# Mutating a nanobody against a STAS/SEC14 domain-containing protein

Target, a STAS/SEC14 domain-containing protein from Chloroflexota: MPVTLELIENGRVLSVTFIDPWAMSDALSLFPELERIYNAAERPIHALIDARQSKLPSSGALRARESPAFKHPMSGHMAVVGAASVVRAVAETVFRLARFQRVTFFDTYEEGLAFLRTLLAQEAEASADSQATMNS

Starting nanobody: EVQLVESGGGLVQPGGSLRLSCTTSTSFDLPIFMGWYRQAPGKQRELVASIFFDGDTDYADSMKGRFTISRDNARNTVFLEMNNLTTEDTAVYYCNADILGRNGKKEDYWGQGTQVTVSS

Structure prediction before any mutation:
Amino acid sequence: MPVTLELIENGRVLSVTFIDPWAMSDALSLFPELERIYNAAERPIHALIDARQSKLPSSGALRARESPAFKHPMSGHMAVVGAASVVRAVAETVFRLARFQRVTFFDTYEEGLAFLRTLLAQEAEASADSQATMNS
Amino acid sequence: EVQLVESGGGLVQPGGSLRLSCTTSTSFDLPIFMGWYRQAPGKQRELVASIFFDGDTDYADSMKGRFTISRDNARNTVFLEMNNLTTEDTAVYYCNADILGRNGKKEDYWGQGTQVTVSS
């Protein structure tokens, strides 16, 4: 499958991998599953977009504006890793048109994953601080 | 340093037509997105029509059927054909582009604007 989805980090991160050749229909076909995952979520689920093996932007990219990853209340931050410059430029324009700002680009997979792990750690710290305040 | 130059604005009677043009100053960069926005006095700037690098077009609902965006890549020019104009179409029209430069950086550019006035 040229576009694949996996939950990682104990279900807190959606890992989506794009491998050439892929078409926009491959990505759009994931939208129902994204919606189901987000609907069942109790906390925001972040996204790791692995673009290391995607060198050219897909035709029909504007259709991505409707992604649950941009619109759903349970969608978190998006880390895009390894995007070629033209793929990044197209994605940035789509994000602007979708009014989606919760995205950061990284050169390497390791950097993107580490960033998402810091977000998860911050969320755990905030929960711990709230619990400590209630107990004090 | 990319410049967007609009032309084609002016005064037209209701029911009339105008064709706006927007030409970019560079032929070596890749336009990811080119679009037309407009701003009437006292109102916020709004997207009118756009064309994406793959040729996909998008229009604000109120412009559908009256306005057509098109692109001539050989001349680095995007056009807005405006038909059946009404006084509500009176505004300054701005060309906007997201352009990927040869250095791999995408930049957002705006034209100076061209006035369209629809008046009897």

The target's site combines a loop, Leu56 to Gly60, with helical residues from Ala61 to Arg65 and from Ser85 to Leu97. Its hydrophobic center includes Leu62, Val90 and Val94, with charged Arg65, Glu92 and Arg96 nearby.

All structures and binding changes here are computed, not measured. Numbering runs sequentially along each chain rather than by an antibody scheme. Each mutant is built from, and compared with, the best design so far, called the working design.

## 1. p.Phe33Ile/p.Asp54Thr/p.Leu100Phe

In CDR1, Phe33 rests on target Thr93 and Leu97. In CDR2, Asp54 touches target Ser59 and hydrogen-bonds to the Gly60 backbone, while CDR3's Leu100 covers target Val86 and Ala89. Changing all three is predicted to destabilize the complex severely. No reliable pose emerges, and the blame cannot be apportioned.

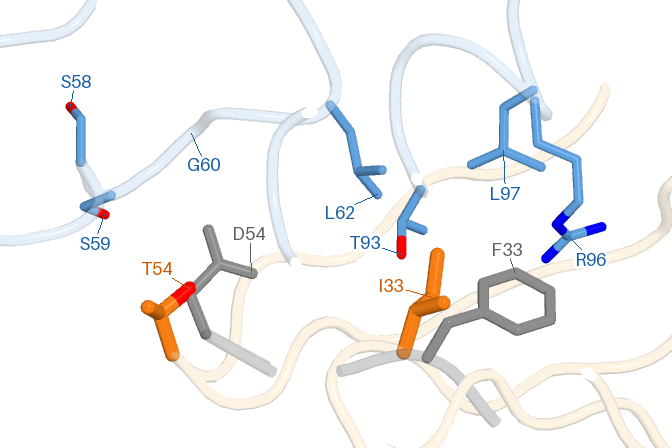
Mutations p.Phe33Ile/p.Asp54Thr near target Ser59, Gly60, Thr93 and Leu97, with old side chains gray, new ones orange and target residues blue. In every panel, a dashed line is a polar contact in that particular model; the text follows the consensus of the predictions, so the two can differ.

## 2. p.Asp56Glu/p.Asp58Glu/p.Asp108Asn

In CDR2, Asp56 grazes target Gly60 and Leu62, and Asp58 forms a salt bridge with target Arg65. CDR3's Asp108 brushes target Arg96.

This better predicted binder becomes the working design. Glu56 lies against Leu62, Glu58 preserves the bridge, and Asn108 stays peripheral, although nanobody Asn96 loses its hydrogen bond to Arg96. Glutamate's extra reach may help, but no mutation is tested alone.

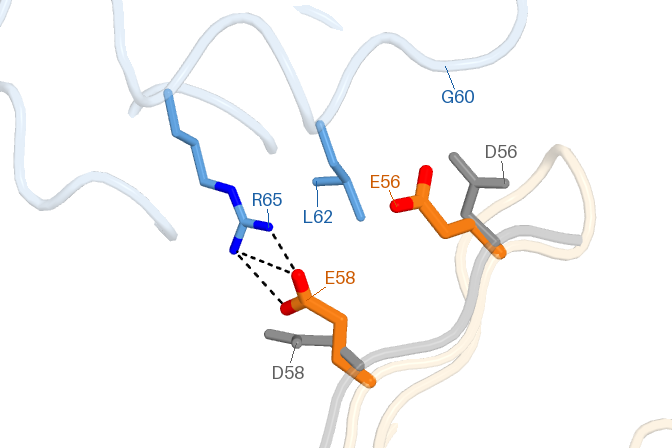
Mutations p.Asp56Glu/p.Asp58Glu beside target Gly60, Leu62 and Arg65.

## 3. p.Pro31Leu

Pro31, in CDR1, has no persistent contact with the target. Leucine here is predicted to stabilize the complex and is carried forward. It makes no lasting contact either, so the effect may be indirect: removing proline's backbone constraint could let neighboring Ile32 and Phe33 settle better.

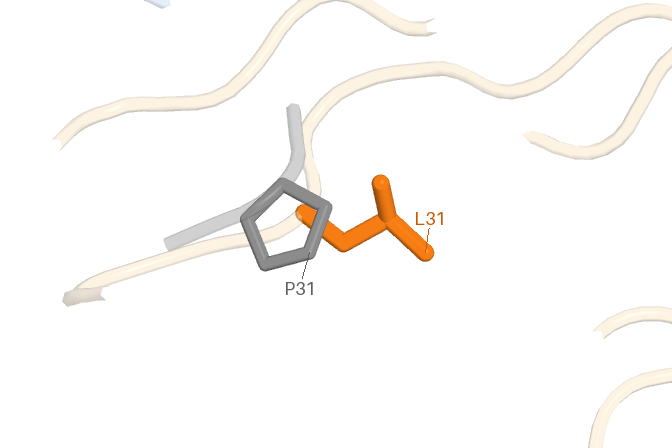
Mutation p.Pro31Leu, with no target residue close enough to draw.

## 4. p.Phe33Tyr/p.Lys106Leu

Phe33 contacts target Thr93 and Leu97. CDR3's Lys106 lies along target Ala89 and Glu92, near the like charge of Arg96.

Predicted stability is essentially unchanged, and the working design stands. Both replacements keep the same packing partners. Lysine's charge may bring little net benefit between an acid and a base, unless the two mutations offset each other.

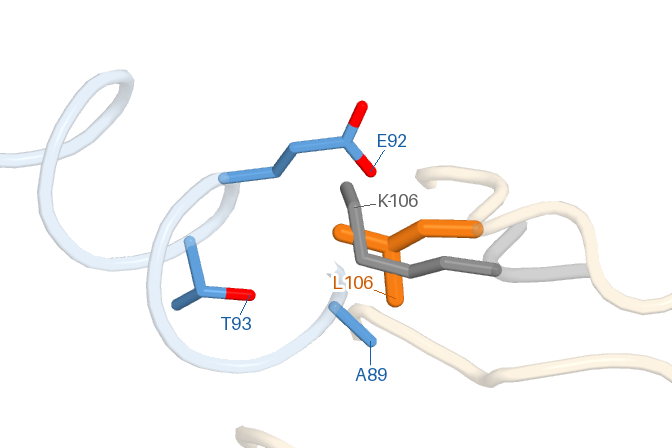
Mutation p.Lys106Leu beside target Ala89, Glu92 and Thr93.

## 5. p.Thr57Leu/p.Lys106Arg

CDR2's Thr57 makes no sustained target contact, while Lys106 lies on target Ala89 and Glu92. The pair is predicted to stabilize the complex, and both mutations join the working design.

Arg106 adds contact with Thr93 and a salt bridge to Glu92, though it remains near Arg96. Leu57 stays off the interface, but nanobody Glu56 now touches Gly60 and hydrogen-bonds to the Leu62 backbone, and nanobody Asn96 regains its bond to Arg96. Arginine's broad guanidinium group plausibly helps, although Leu57 may contribute indirectly.

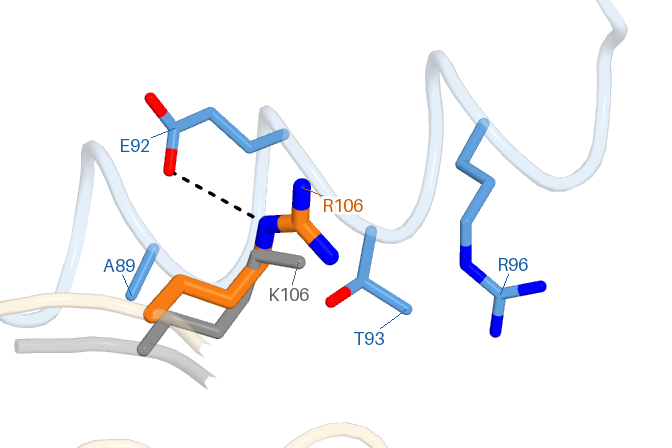
Mutation p.Lys106Arg among target Ala89, Glu92, Thr93 and Arg96.

## 6. p.Asp98Glu

CDR3's Asp98 nestles against target Thr93, hydrogen-bonds to it, and forms a salt bridge with target Arg96. Lengthening it yields a far poorer predicted binder.

Glu98 keeps the bridge but loses Thr93. Nanobody Ile32 releases Ala89 and Val90, and Phe33 releases Thr93, despite new contacts from Phe52 and Arg106. The extra methylene probably disturbs a close fit against the helix.

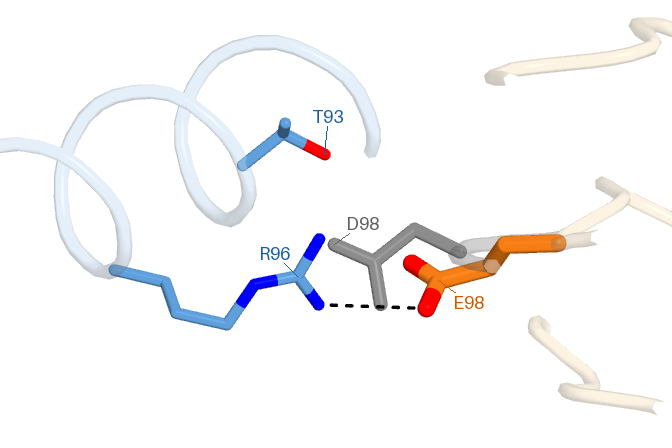
Mutation p.Asp98Glu beside target Thr93 and Arg96.

## 7. p.Asp98Asn

Asp98, which links target Thr93 and Arg96, now keeps its size but loses its charge. The mutation is predicted to destabilize the complex greatly, leaving no dependable pose. An amide cannot form the salt bridge, so together with mutant 6 this suggests that both charge and length matter.

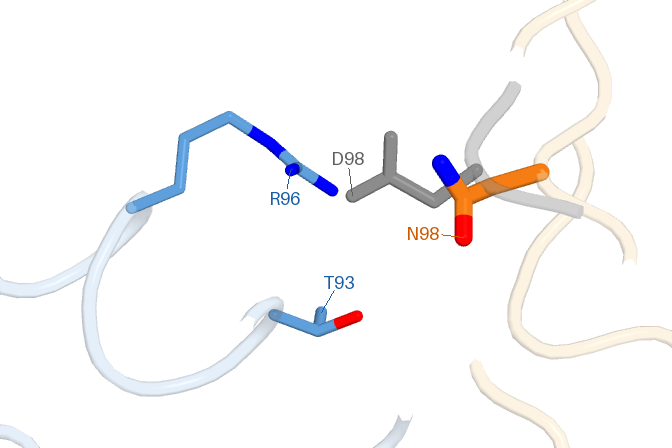
Mutation p.Asp98Asn near target Thr93 and Arg96.

## 8. p.Leu30Tyr/p.Asn108Val

CDR1's Leu30 skims target Val86 and Val90, and Asn108 only brushes target Arg96. The result is a poorer predicted binder. Tyr30 packs against target Leu56 and Val86, while Val108 has no lasting partner. These contacts do not explain the decline; added packing is no guarantee of improvement.

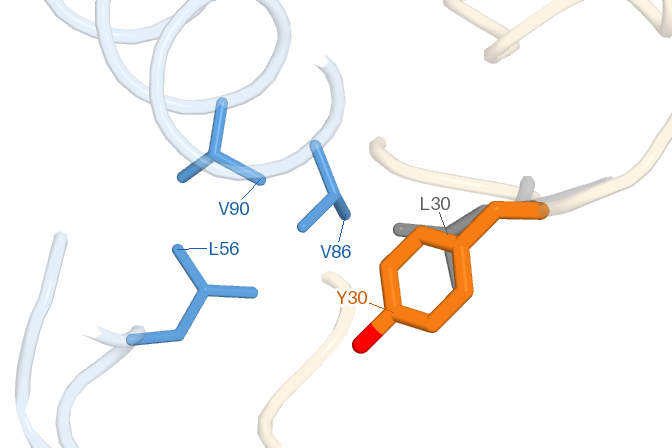
Mutation p.Leu30Tyr near target Leu56, Val86 and Val90.

## 9. p.Ile32Leu/p.Asp54Glu/p.Asp98Asn

Ile32 sits on target Ala89, Val90 and Thr93. Asp54 touches target Ser59 and bonds to the backbone of Gly60 and Ala61, while Asp98 holds target Thr93 and Arg96. Together, the mutations are predicted to destabilize the complex sharply.

The pose shifts: Leu32 only grazes the helix, Glu54 retains just Gly60, and Asn98 disengages. Nanobody Phe33 moves from Thr93 and Leu97 to Arg96, which also gains hydrogen bonds from nanobody Tyr37 and Ser50. Given mutant 7, Asn98 alone could account for the loss.

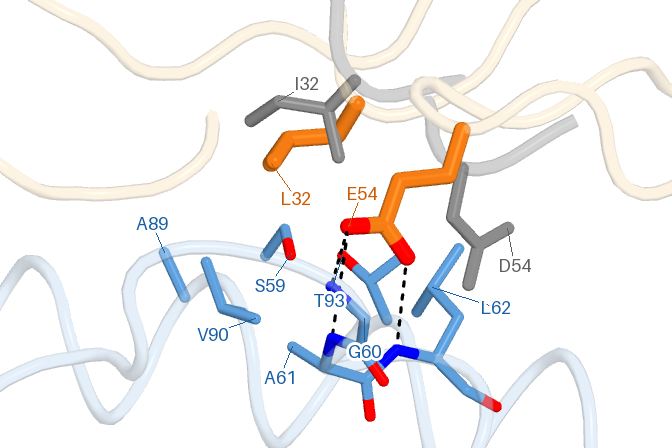
Mutations p.Ile32Leu/p.Asp54Glu near target Gly60, Ala61, Val90 and Thr93, with the old nanobody overlaid on the new pose.

## 10. p.Ile32Val/p.Leu100Ile/p.Arg106Leu

Ile32, Leu100 and Arg106 all meet target Ala89 and its helical neighbors, with Arg106 bridging to Glu92. This mutant is a much poorer predicted binder.

Val32 loses Ala89, Ile100 loses Val86, and Leu106 loses Thr93 and the salt bridge. Nanobody Phe53 trades target Leu56 and Ala61 for Pro57, and Asp54 loses its Ala61 bond. Several small gaps probably add up.

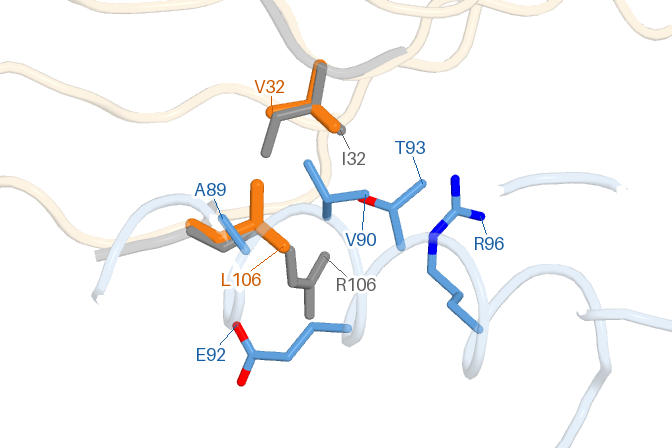
Mutations p.Ile32Val/p.Arg106Leu near target Ala89, Val90, Glu92 and Thr93.

## 11. p.Phe33Tyr/p.Arg106Phe/p.Asn108Glu

Phe33 covers target Thr93 and Leu97, Arg106 pairs with target Glu92, and Asn108 sits at the edge of target Arg96. The combination is predicted to destabilize the complex.

Tyr33 and Phe106 preserve their positions' packing, and Glu108 gains a salt bridge to Arg96. However, the Glu92 bridge disappears, nanobody Phe52 loses Val94, and Phe53 again trades target Leu56 and Ala61 for Pro57. The new ion pair apparently cannot repay these losses.

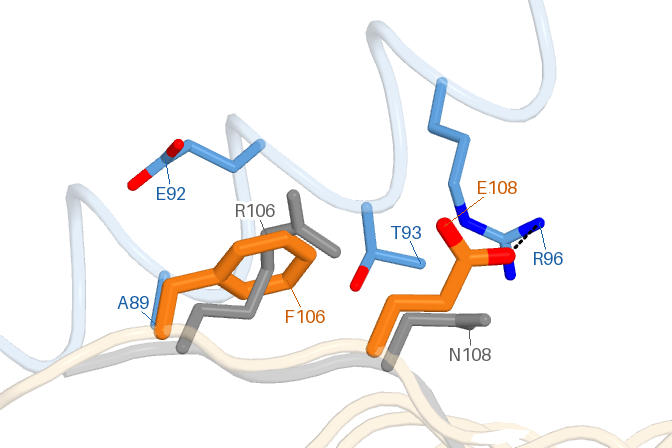
Mutations p.Arg106Phe/p.Asn108Glu near target Glu92, Thr93 and Arg96.

## 12. p.Gly104Leu

CDR3's Gly104 makes only glancing contact with target Ser85. Leucine gives a far poorer predicted binder, with no trustworthy pose. The loop may need backbone angles that favor glycine, or may lack room for a large side chain.

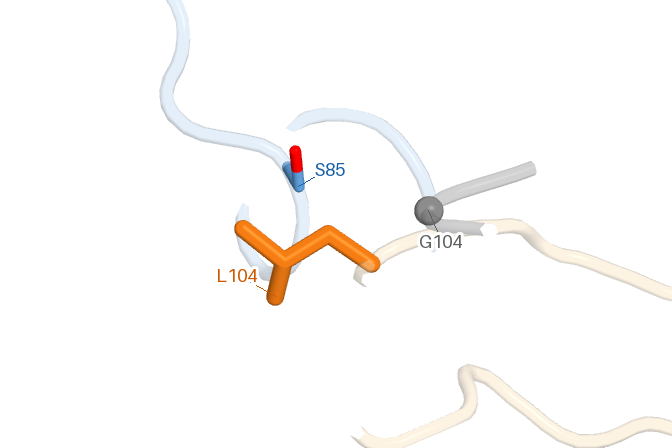
Mutation p.Gly104Leu near target Ser85.

## 13. p.Leu30Phe/p.Asp98Thr/p.Arg106Thr

Leu30 skims target Val86 and Val90, while Asp98 and Arg106 form salt bridges with target Arg96 and Glu92, respectively. These mutations are predicted to destabilize the complex.

Phe30 reaches target Leu56 and Val86. Both bridges give way to hydrogen bonds, which are probably weaker, and nanobody Asn96 loses its bond to Arg96. Thr98 still rests on Thr93, perhaps explaining why the decline is milder than with Glu98 or Asn98.

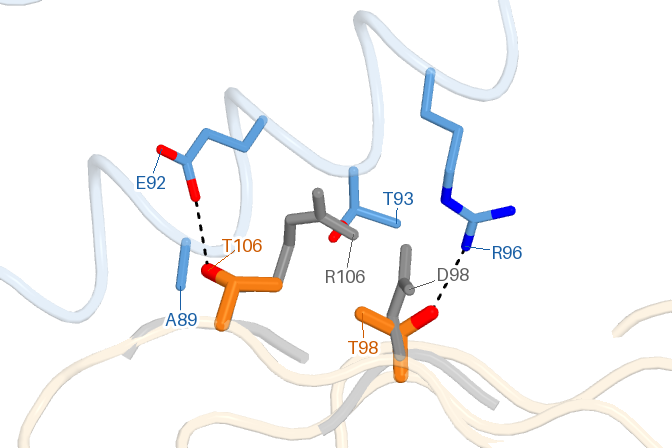
Mutations p.Asp98Thr/p.Arg106Thr near target Ala89, Glu92, Thr93 and Arg96.

## 14. p.Ile32Leu/p.Glu58Arg/p.Gly104Phe

Ile32 contacts target Ala89, Val90 and Thr93, Glu58 pairs with target Arg65, and Gly104 borders target Ser85. The mutant is a much poorer predicted binder and has no credible pose. Arg58 would face a like charge, and Phe104 may repeat the problem of Leu104, but neither effect is isolated.

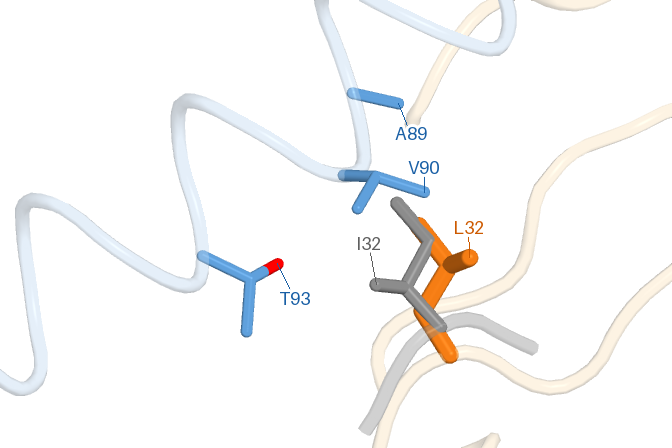
Mutation p.Ile32Leu near target Ala89, Val90 and Thr93.

## 15. p.Phe52Leu/p.Arg106Lys

CDR2's Phe52 spans target Ala61, Leu62, Val90, Thr93 and Val94, while Arg106 bridges to target Glu92. The pair is predicted to destabilize the complex.

Leu52 keeps only Leu62, Lys106 loses Thr93 and the bridge, and nanobody Asn96 loses its bond to Arg96. Leucine is probably too small to span both helices, though Lys106 may share responsibility.

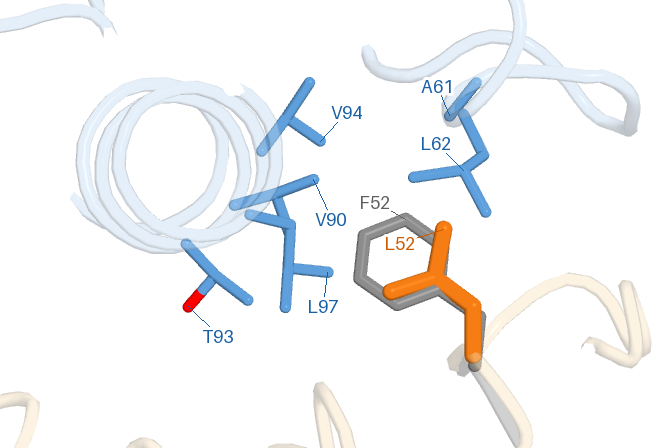
Mutation p.Phe52Leu among target Ala61, Leu62, Val90, Thr93 and Val94.

## What this target wants

The best design is mutant 5, carrying p.Pro31Leu/p.Asp56Glu/p.Thr57Leu/p.Asp58Glu/p.Lys106Arg/p.Asp108Asn. It is a far better predicted binder than the starting nanobody, with a confidently modelled interface.

Final nanobody: EVQLVESGGGLVQPGGSLRLSCTTSTSFDLLIFMGWYRQAPGKQRELVASIFFDGELEYADSMKGRFTISRDNARNTVFLEMNNLTTEDTAVYYCNADILGRNGKRENYWGQGTQVTVSS

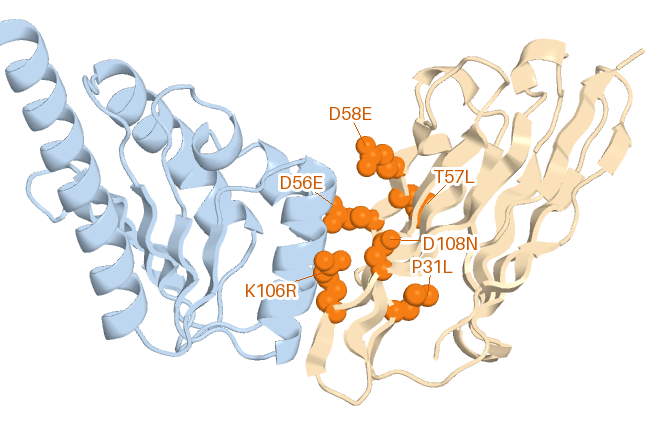
The final complex, with the target pale blue, the nanobody pale orange and side chains that differ from the start as orange spheres.

The predictions favor a hydrophobic center, with nanobody Phe52 and Phe53 spanning the target's helices and Ile32, Phe33 and Leu100 covering the stretch from Val86 to Leu97. Leucine is preferred to proline at nanobody position 31, despite making no steady contact.

Around that center, they favor precisely sized polar residues: Asp98 for target Thr93 and Arg96, supported by Asn96; Arg106 for target Glu92; Glu58 for target Arg65; and Asp54 and Glu56 for the target backbone from Gly60 to Leu62.

The clearest changes to avoid, each tested alone, are lengthening or neutralizing Asp98 and adding bulk at Gly104. Combined mutations also argue, less directly, against shrinking Ile32 or Phe52, placing an aromatic ring at position 30, or putting a positive charge opposite target Arg65.